Side-chain substitutions in a minibinder against a Paramagnetospirillum magneticum protein

The site on this predicted transcriptional regulator posed a problem of mixed chemistry. Its largely helical surface combined leucines and methionines, which favor nonpolar cover, with histidines and acidic residues, which need polar partners or access to water. All complexes described here were modelled, and the binding outcomes were computed from those models rather than measured.

Target sequence: MITETFRLLGDPTRLKILLACLSEPKCVNDVASEVGITGSLTSHHLRLLRGARLVRAERQGRQIFYVAADSHVNAMLAEMVAHIRQPAEDEDDT

Starting binder sequence: PSGELARLLRDVAAGSATPLEAVSRAVDLAREAAEAMRSKRHRRVLQKMERILKSMRRDLEEHPEEDPTGVAAFLVSVFASFALALLANN

Predicted complex (target, then binder):
Amino acid sequence: MITETFRLLGDPTRLKILLACLSEPKCVNDVASEVGITGSLTSHHLRLLRGARLVRAERQGRQIFYVAADSHVNAMLAEMVAHIRQPAEDEDDT
Amino acid sequence: PSGELARLLRDVAAGSATPLEAVSRAVDLAREAAEAMRSKRHRRVLQKMERILKSMRRDLEEHPEEDPTGVAAFLVSVFASFALALLANN
């Protein structure tokens, strides 16, 4: 629906990765699986998002988990996603 | 409000607006865009975005050193891009 907005934000893959980290912390492999890209490409984008302070990294034992880091950005993205999804899921009200 | 949203997006990308200035302009534009929407659903999402932008504005007013521009700039850019897309389909 608002796919053009995602393209205008630059790299849509980077936006998809940020959205994947929105709801809960995820390791690189889980993010890569959700987005449908390689682990190395995922790691590249996560470094850029971490540098921009849009995700933070948390080390738990031998694993690093990434989570969306800013409450305002997270809320804005959640509203966009909810808006895009609502027309498809709320239409049938008998 | 499309012309000013495009200018805001350009100013943010160029780094020519302070974080507080950019967010304050975005608050006003979210209200204006919501008022221009024919769709109640589109108006509602823009009103929610206005509230999020107001919250960011309050945080910047209370803690001006906390975000040297990166997060506020991204927040405004996401909002402005989304609002432009809604207005284009209005």

The 90-residue binder initially met the target through its third and fourth helices. Helix 3 ran along target H72, A75, M76, E79, M80 and H83, while helix 4 shared much of that surface and also reached target L18, L54, D70 and V73. Every substitution below was made in the binder, and each mutant was built from and compared with the current lead, at first the starting design.

1. Incorporating G70->E was predicted to reduce affinity sharply. Binder G70, in helix 4, had made no consistent contact with the target, and the mutant gave no reliable bound arrangement from which new contacts could be read. Replacing glycine with glutamate adds both bulk and charge, but the contacts did not show whether either was responsible. The starting design remained the current lead.

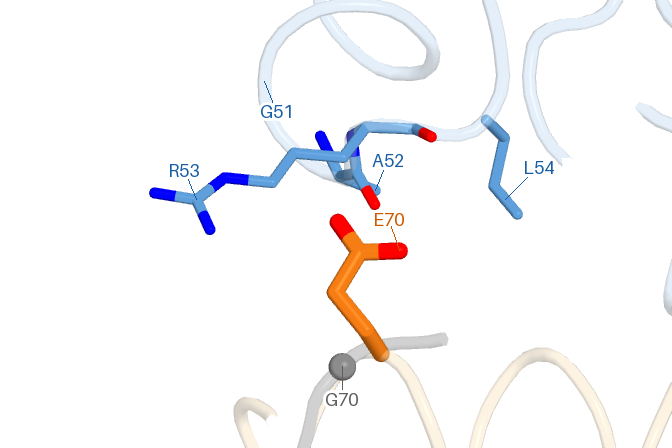
G70->E, with the mutant overlaid on the earlier design's pose near target G51, A52, R53 and L54; in the close-ups the old side chain is gray, the new one orange and the target's residues blue. Each close-up shows one of several predicted models, with close polar atoms joined by dashes; the text goes by what most predictions agree on, which may be fewer bonds.

2. With L60->I + G70->E engineered into the binder, the target was predicted to find it a tighter partner. Binder E70 now rested against target A52, whereas position 60, in helix 3, had no lasting target contact as either leucine or isoleucine. The hydrogen bond from binder D59 to target H72 was lost, as was the contact of binder V78 with target M80. Since G70->E had fared badly alone, I60 may have adjusted the binder's own packing to accommodate the glutamate, although the contacts did not establish this and L60->I was not tested alone. Both substitutions were carried forward as the current lead.

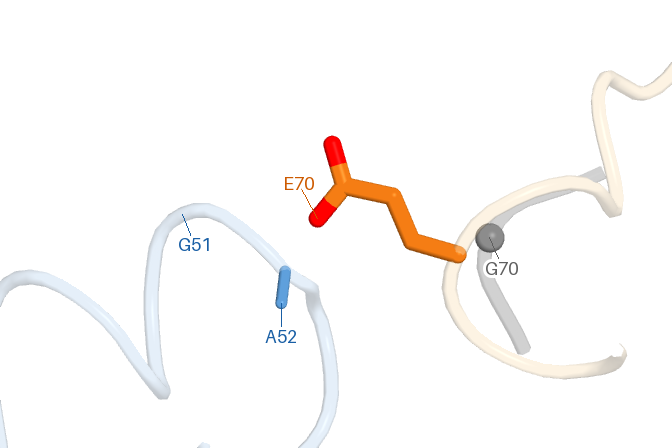
G70->E beside target G51 and A52.

3. For predicted binding to the target, R41->H + F82->L was harmful. Binder R41, in helix 3, had hydrogen-bonded to the backbone of target H83 and Q86 and lain along those residues, P87 and A88. The shorter histidine kept only a hydrogen bond to Q86. In helix 4, binder L82 still touched target M80 and H83, as the phenylalanine had. Binder V78 gained contact with target M76, but binder M49 left target M80 and binder M56 lost its backbone hydrogen bond to target H72. The loss of arginine's reach was a plausible cause, though the two substitutions were not separated.

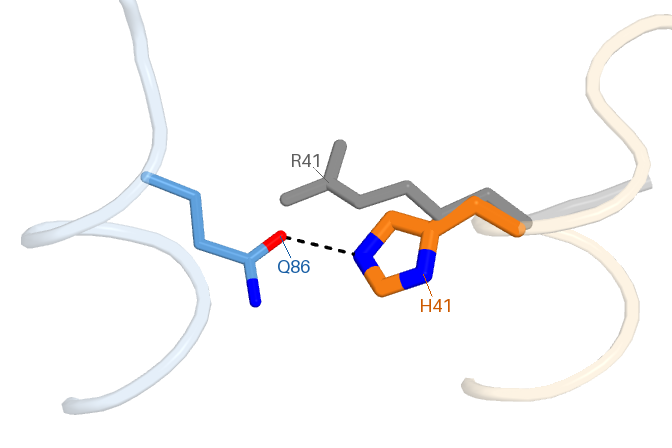
R41->H near target Q86, with the old binder overlaid on the new pose.

4. As far as modelled binding went, R41->W + F79->I was strongly detrimental. Binder W41 hydrogen-bonded to target H83 and lay against it, but gave up arginine's contacts with target Q86, P87 and A88. In helix 4, binder I79 preserved the phenylalanine's contact with target M76. Binder V45 lost target H83, while binder V78 gained target M76 and M80. A rigid indole probably could not follow the target's loop as a flexible arginine had, although the smaller side chain at position 79 may also have contributed.

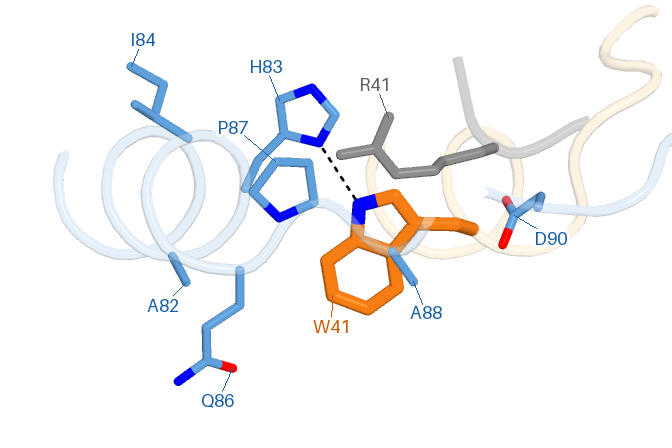
R41->W with target H83, Q86, P87, A88 and neighboring residues.

5. With K48->Q + S81->R, predicted binding deteriorated greatly versus the current lead. Binder K48, in helix 3, had formed a salt bridge with target E79, and the neutral glutamine touched target M76 instead. In helix 4, binder S81 had lain against target L8, whereas R81 hydrogen-bonded to the L8 backbone and contacted both L8 and L9. The binder shifted on the target, its R41 losing the Q86 backbone bond and the A88 contact, and its E70 leaving target A52. Either the missing charge pair or a large cation beside the target's leucines could have caused the shift.

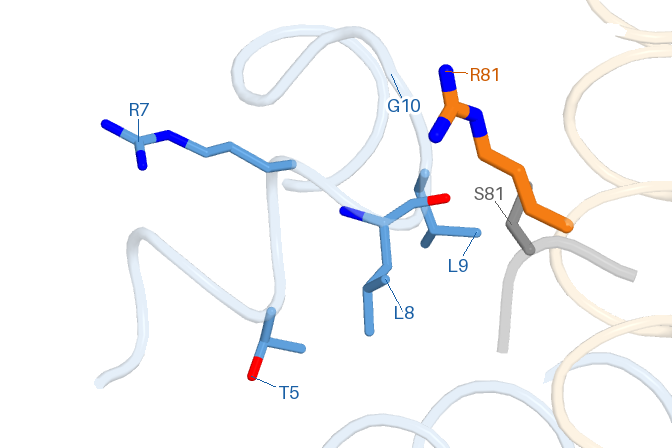
S81->R with target T5, R7, L8, L9 and G10.

6. The affinity computed for L53->P trailed that of the current lead by a wide margin. Binder L53 had covered part of target M76 from within helix 3, and the proline mutant could not be placed on the target with confidence. Proline lacks the amide hydrogen needed for helical hydrogen bonding, so it probably distorted a helix that supplied much of the interface.

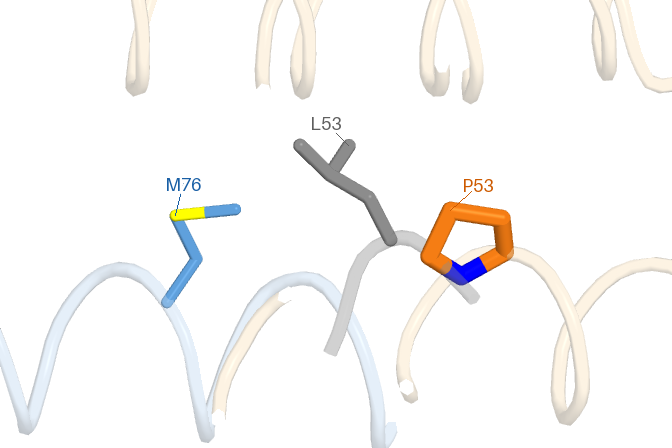
L53->P near target M76, with the mutant overlaid on the earlier design's pose.

7. Incorporating S81->A was predicted to boost affinity. The serine had touched only target L8, whereas the alanine nestled among target T5, L8 and L9. Further contacts appeared between binder L9, in helix 1, and target L8, between binder F74 and target L15, and between binder A85 and target E4. Alanine favors helices and brings no hydroxyl to be stripped of water, which likely let helix 4 settle against this mostly nonpolar patch. The mutant became the current lead.

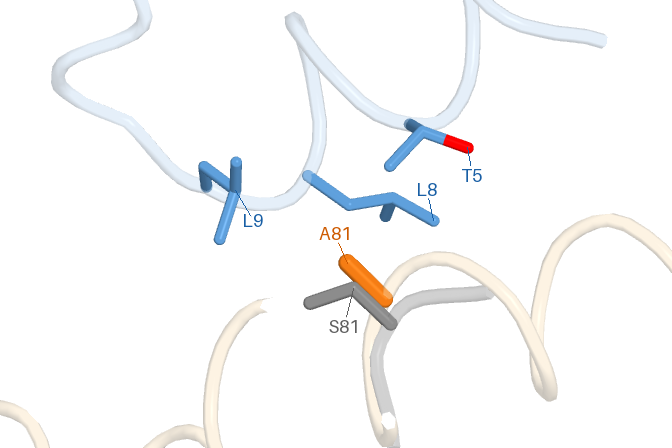
S81->A with target T5, L8 and L9.

8. With L53->I + M56->Q in the binder, the target was expected to find it an essentially unchanged partner. Binder I53 maintained the contact with target M76. Binder Q56, also in helix 3, kept methionine's contact and backbone hydrogen bond with target H72 and added a further hydrogen bond to it, while binder L86 lost target H83. The added bond brought no evident net gain, perhaps because an amide can bond to water just as well. Neither substitution was retained.

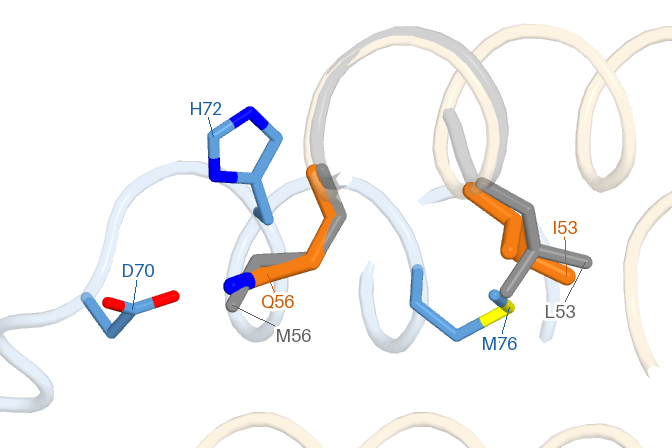
L53->I + M56->Q with target D70, H72 and M76.

9. For binding to the target, E70->L was computed to be harmful. Leucine touched target A52 as glutamate had, but binder L9 and L84 both lost target L8, and binder F74 lost target R14. Added hydrophobicity at position 70 therefore did not help. The acid may have been better suited to a partly exposed location, but the direct contact with A52 did not explain the difference.

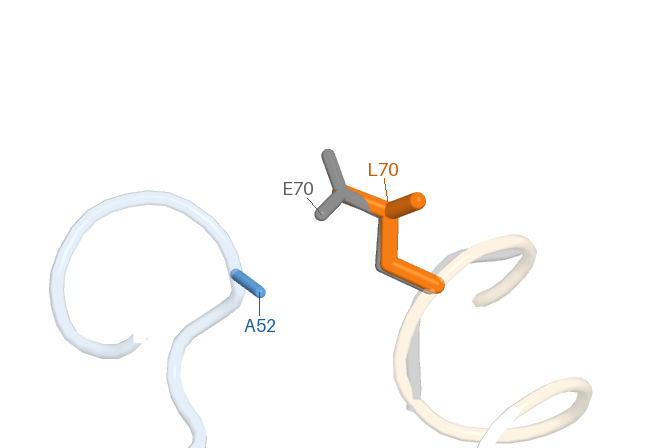
E70->L beside target A52.

10. As far as predicted binding went, M56->F + D59->N was detrimental. Both helix 3 positions still touched target H72, and the backbone hydrogen bond from binder position 56 survived. The only contact lost lay elsewhere, between binder F74 and target R14. A bulky ring beside the histidine or the removal of a negative charge could have been unfavorable, but the contacts did not distinguish these possibilities.

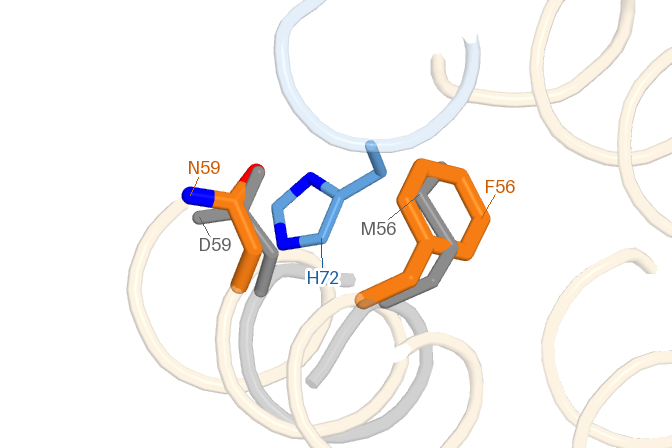
M56->F + D59->N beside target H72.

11. With M49->F, modelled binding held roughly steady versus the current lead. The helix 3 methionine had lain across target M76 and M80, and phenylalanine kept both while extending to target E79. Binder F82 gained target T5, and binder L86 lost target H83. The target's flexible methionines seemingly accepted either nonpolar side chain without rewarding the larger one, and M49 was kept.

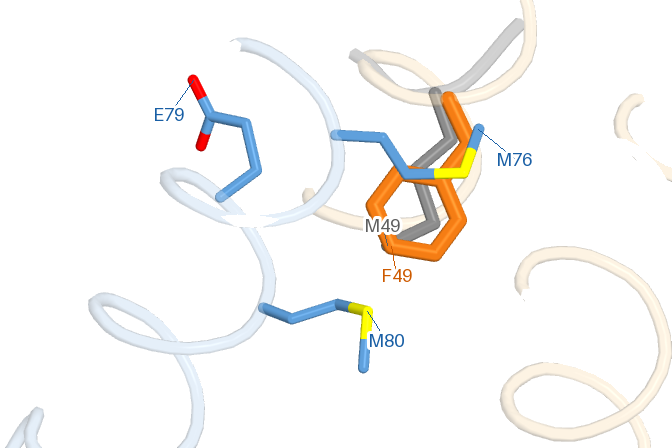
M49->F with target M76, E79 and M80.

12. The affinity predicted for A6->E + A85->R trailed that of the current lead. Binder position 6, in helix 1, made no sustained target contact before or after. Binder R85 touched target E4, as alanine had, but formed no salt bridge despite the opposite charges. Nearby, binder F82, L84 and L86 lost target M1, L8 and H83, respectively. The long arginine may have disturbed the seating of the end of helix 4, although an indirect effect of binder E6 could not be excluded.

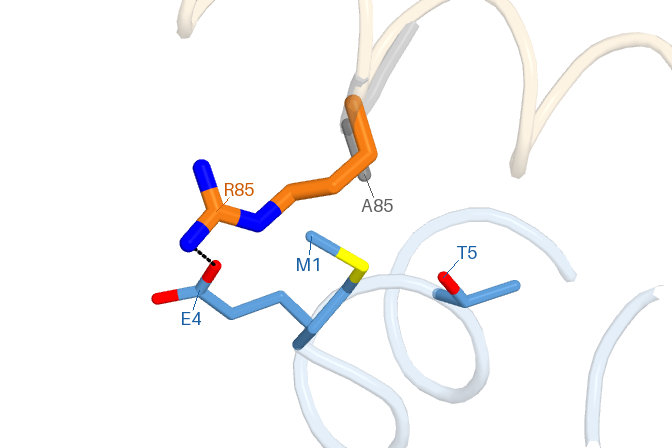
A85->R with target M1, E4 and T5.

13. Incorporating R44->Q + A81->M was predicted to reduce affinity greatly. Binder position 44, in helix 3, had no regular target contact in either form. Binder M81 retained target T5 and L9 but lost L8. Binder F74, F82 and L84 also lost target R14, M1 and L8, respectively, although binder V78 gained target M80. Taken with the serine, arginine and alanine results, this suggested that position 81 had room only for a small side chain. Both large replacements had come with a second substitution, however, so the inference was tentative.

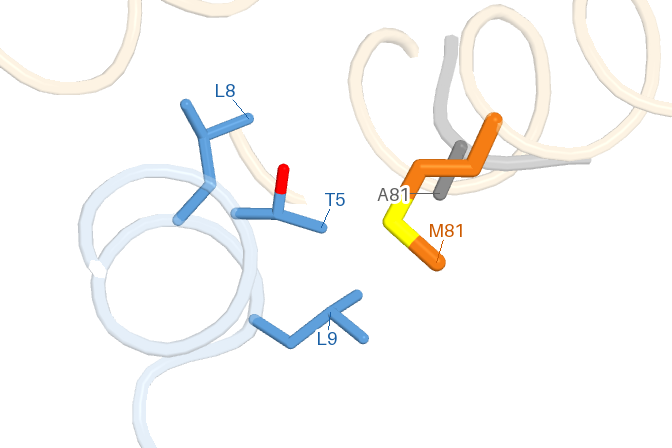
A81->M with target T5, L8 and L9.

14. With E70->D engineered into the binder, the target was predicted to find it an about equally tight partner. Aspartate kept the contact with target A52, and nothing changed elsewhere in the interface. Set beside the leucine result, this suggested that acidic or polar character mattered more than length at position 70, at least with binder I60 present. E70 stayed in the current lead.

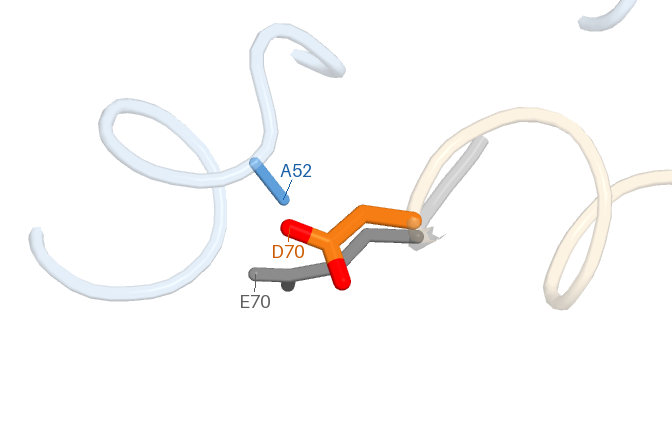
E70->D beside target A52.

15. For modelled binding to the target, R41->D was severely harmful. Arginine's hydrogen bonds to target H83 and Q86 and its contact with P87 disappeared, and the aspartate sat close to the like charge of target D90. The binder moved, separating its L9, V45 and F74 from target L8, E79 and R14, respectively. This single substitution showed the importance of position 41 directly. Aspartate presumably could not donate hydrogen bonds to the target's backbone carbonyls and was also repelled by the acidic tail.

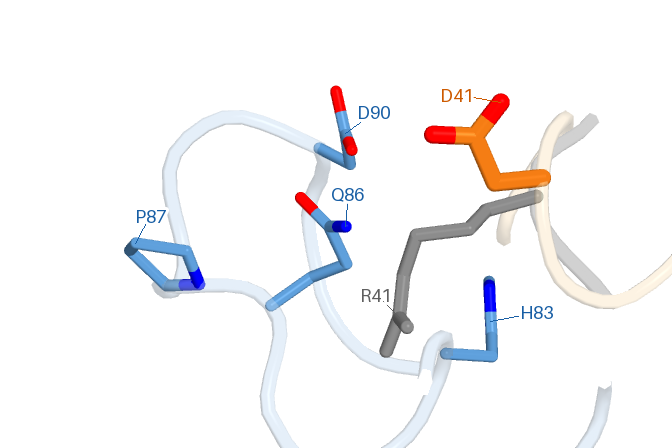
R41->D with target H83, Q86, P87 and D90.

16. As far as computed binding went, K48->Q was strongly detrimental. The lysine had lain along target E79 and formed a salt bridge with it, and without the lysine no dependable complex emerged. Glutamine is polar and fairly long but uncharged, so the charge pair probably helped to fix helix 3 in place. This substitution might by itself have accounted for the result of mutant 5.

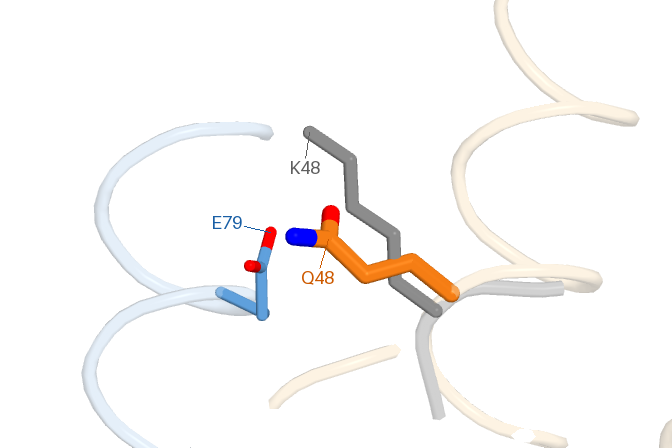
K48->Q near target E79, with the mutant overlaid on the earlier design's pose.

The best design overall was mutant 7, carrying L60->I + G70->E + S81->A. It was predicted to bind far better than the starting design, and its interface was modelled with confidence.

Final binder sequence: PSGELARLLRDVAAGSATPLEAVSRAVDLAREAAEAMRSKRHRRVLQKMERILKSMRRDIEEHPEEDPTEVAAFLVSVFAAFALALLANN

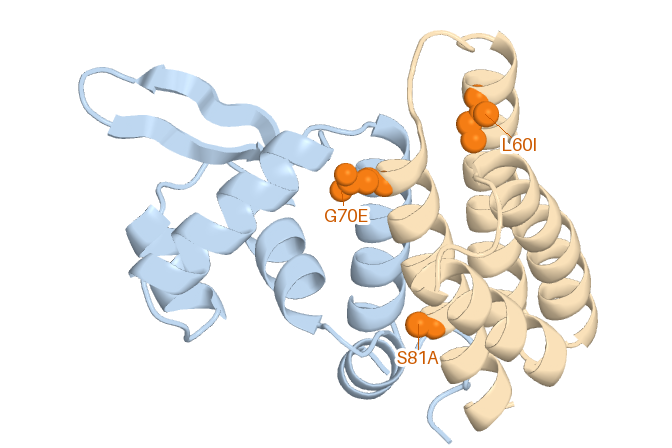
The whole final complex, with the target in pale blue, the binder in pale orange and the side chains that differ from the start as orange spheres.

The predictions favored a binder with two cationic anchors on helix 3: an arginine at position 41 to hydrogen-bond with target H83 and Q86, and a lysine at position 48 to pair with target E79. The nonpolar center was carried by binder M49, I52, L53, L75, F79 and F82 over target M76 and M80, with binder F74 reaching target L15, L18, L54 and V73, although I52, F74 and L75 were never varied. Phenylalanine was tolerated at position 49, as were isoleucine at 53 and glutamine at 56 together. Position 81 did best with a small nonpolar side chain against target T5, L8 and L9, and position 70 with either acid beside target A52, provided isoleucine occupied position 60. The predictions argued against an acid at 41, loss of the charge at 48, proline at 53 and leucine at 70. Less certainly, because they came from paired substitutions, they also disfavored rings at 41 and 56 and long side chains at 81 and 85.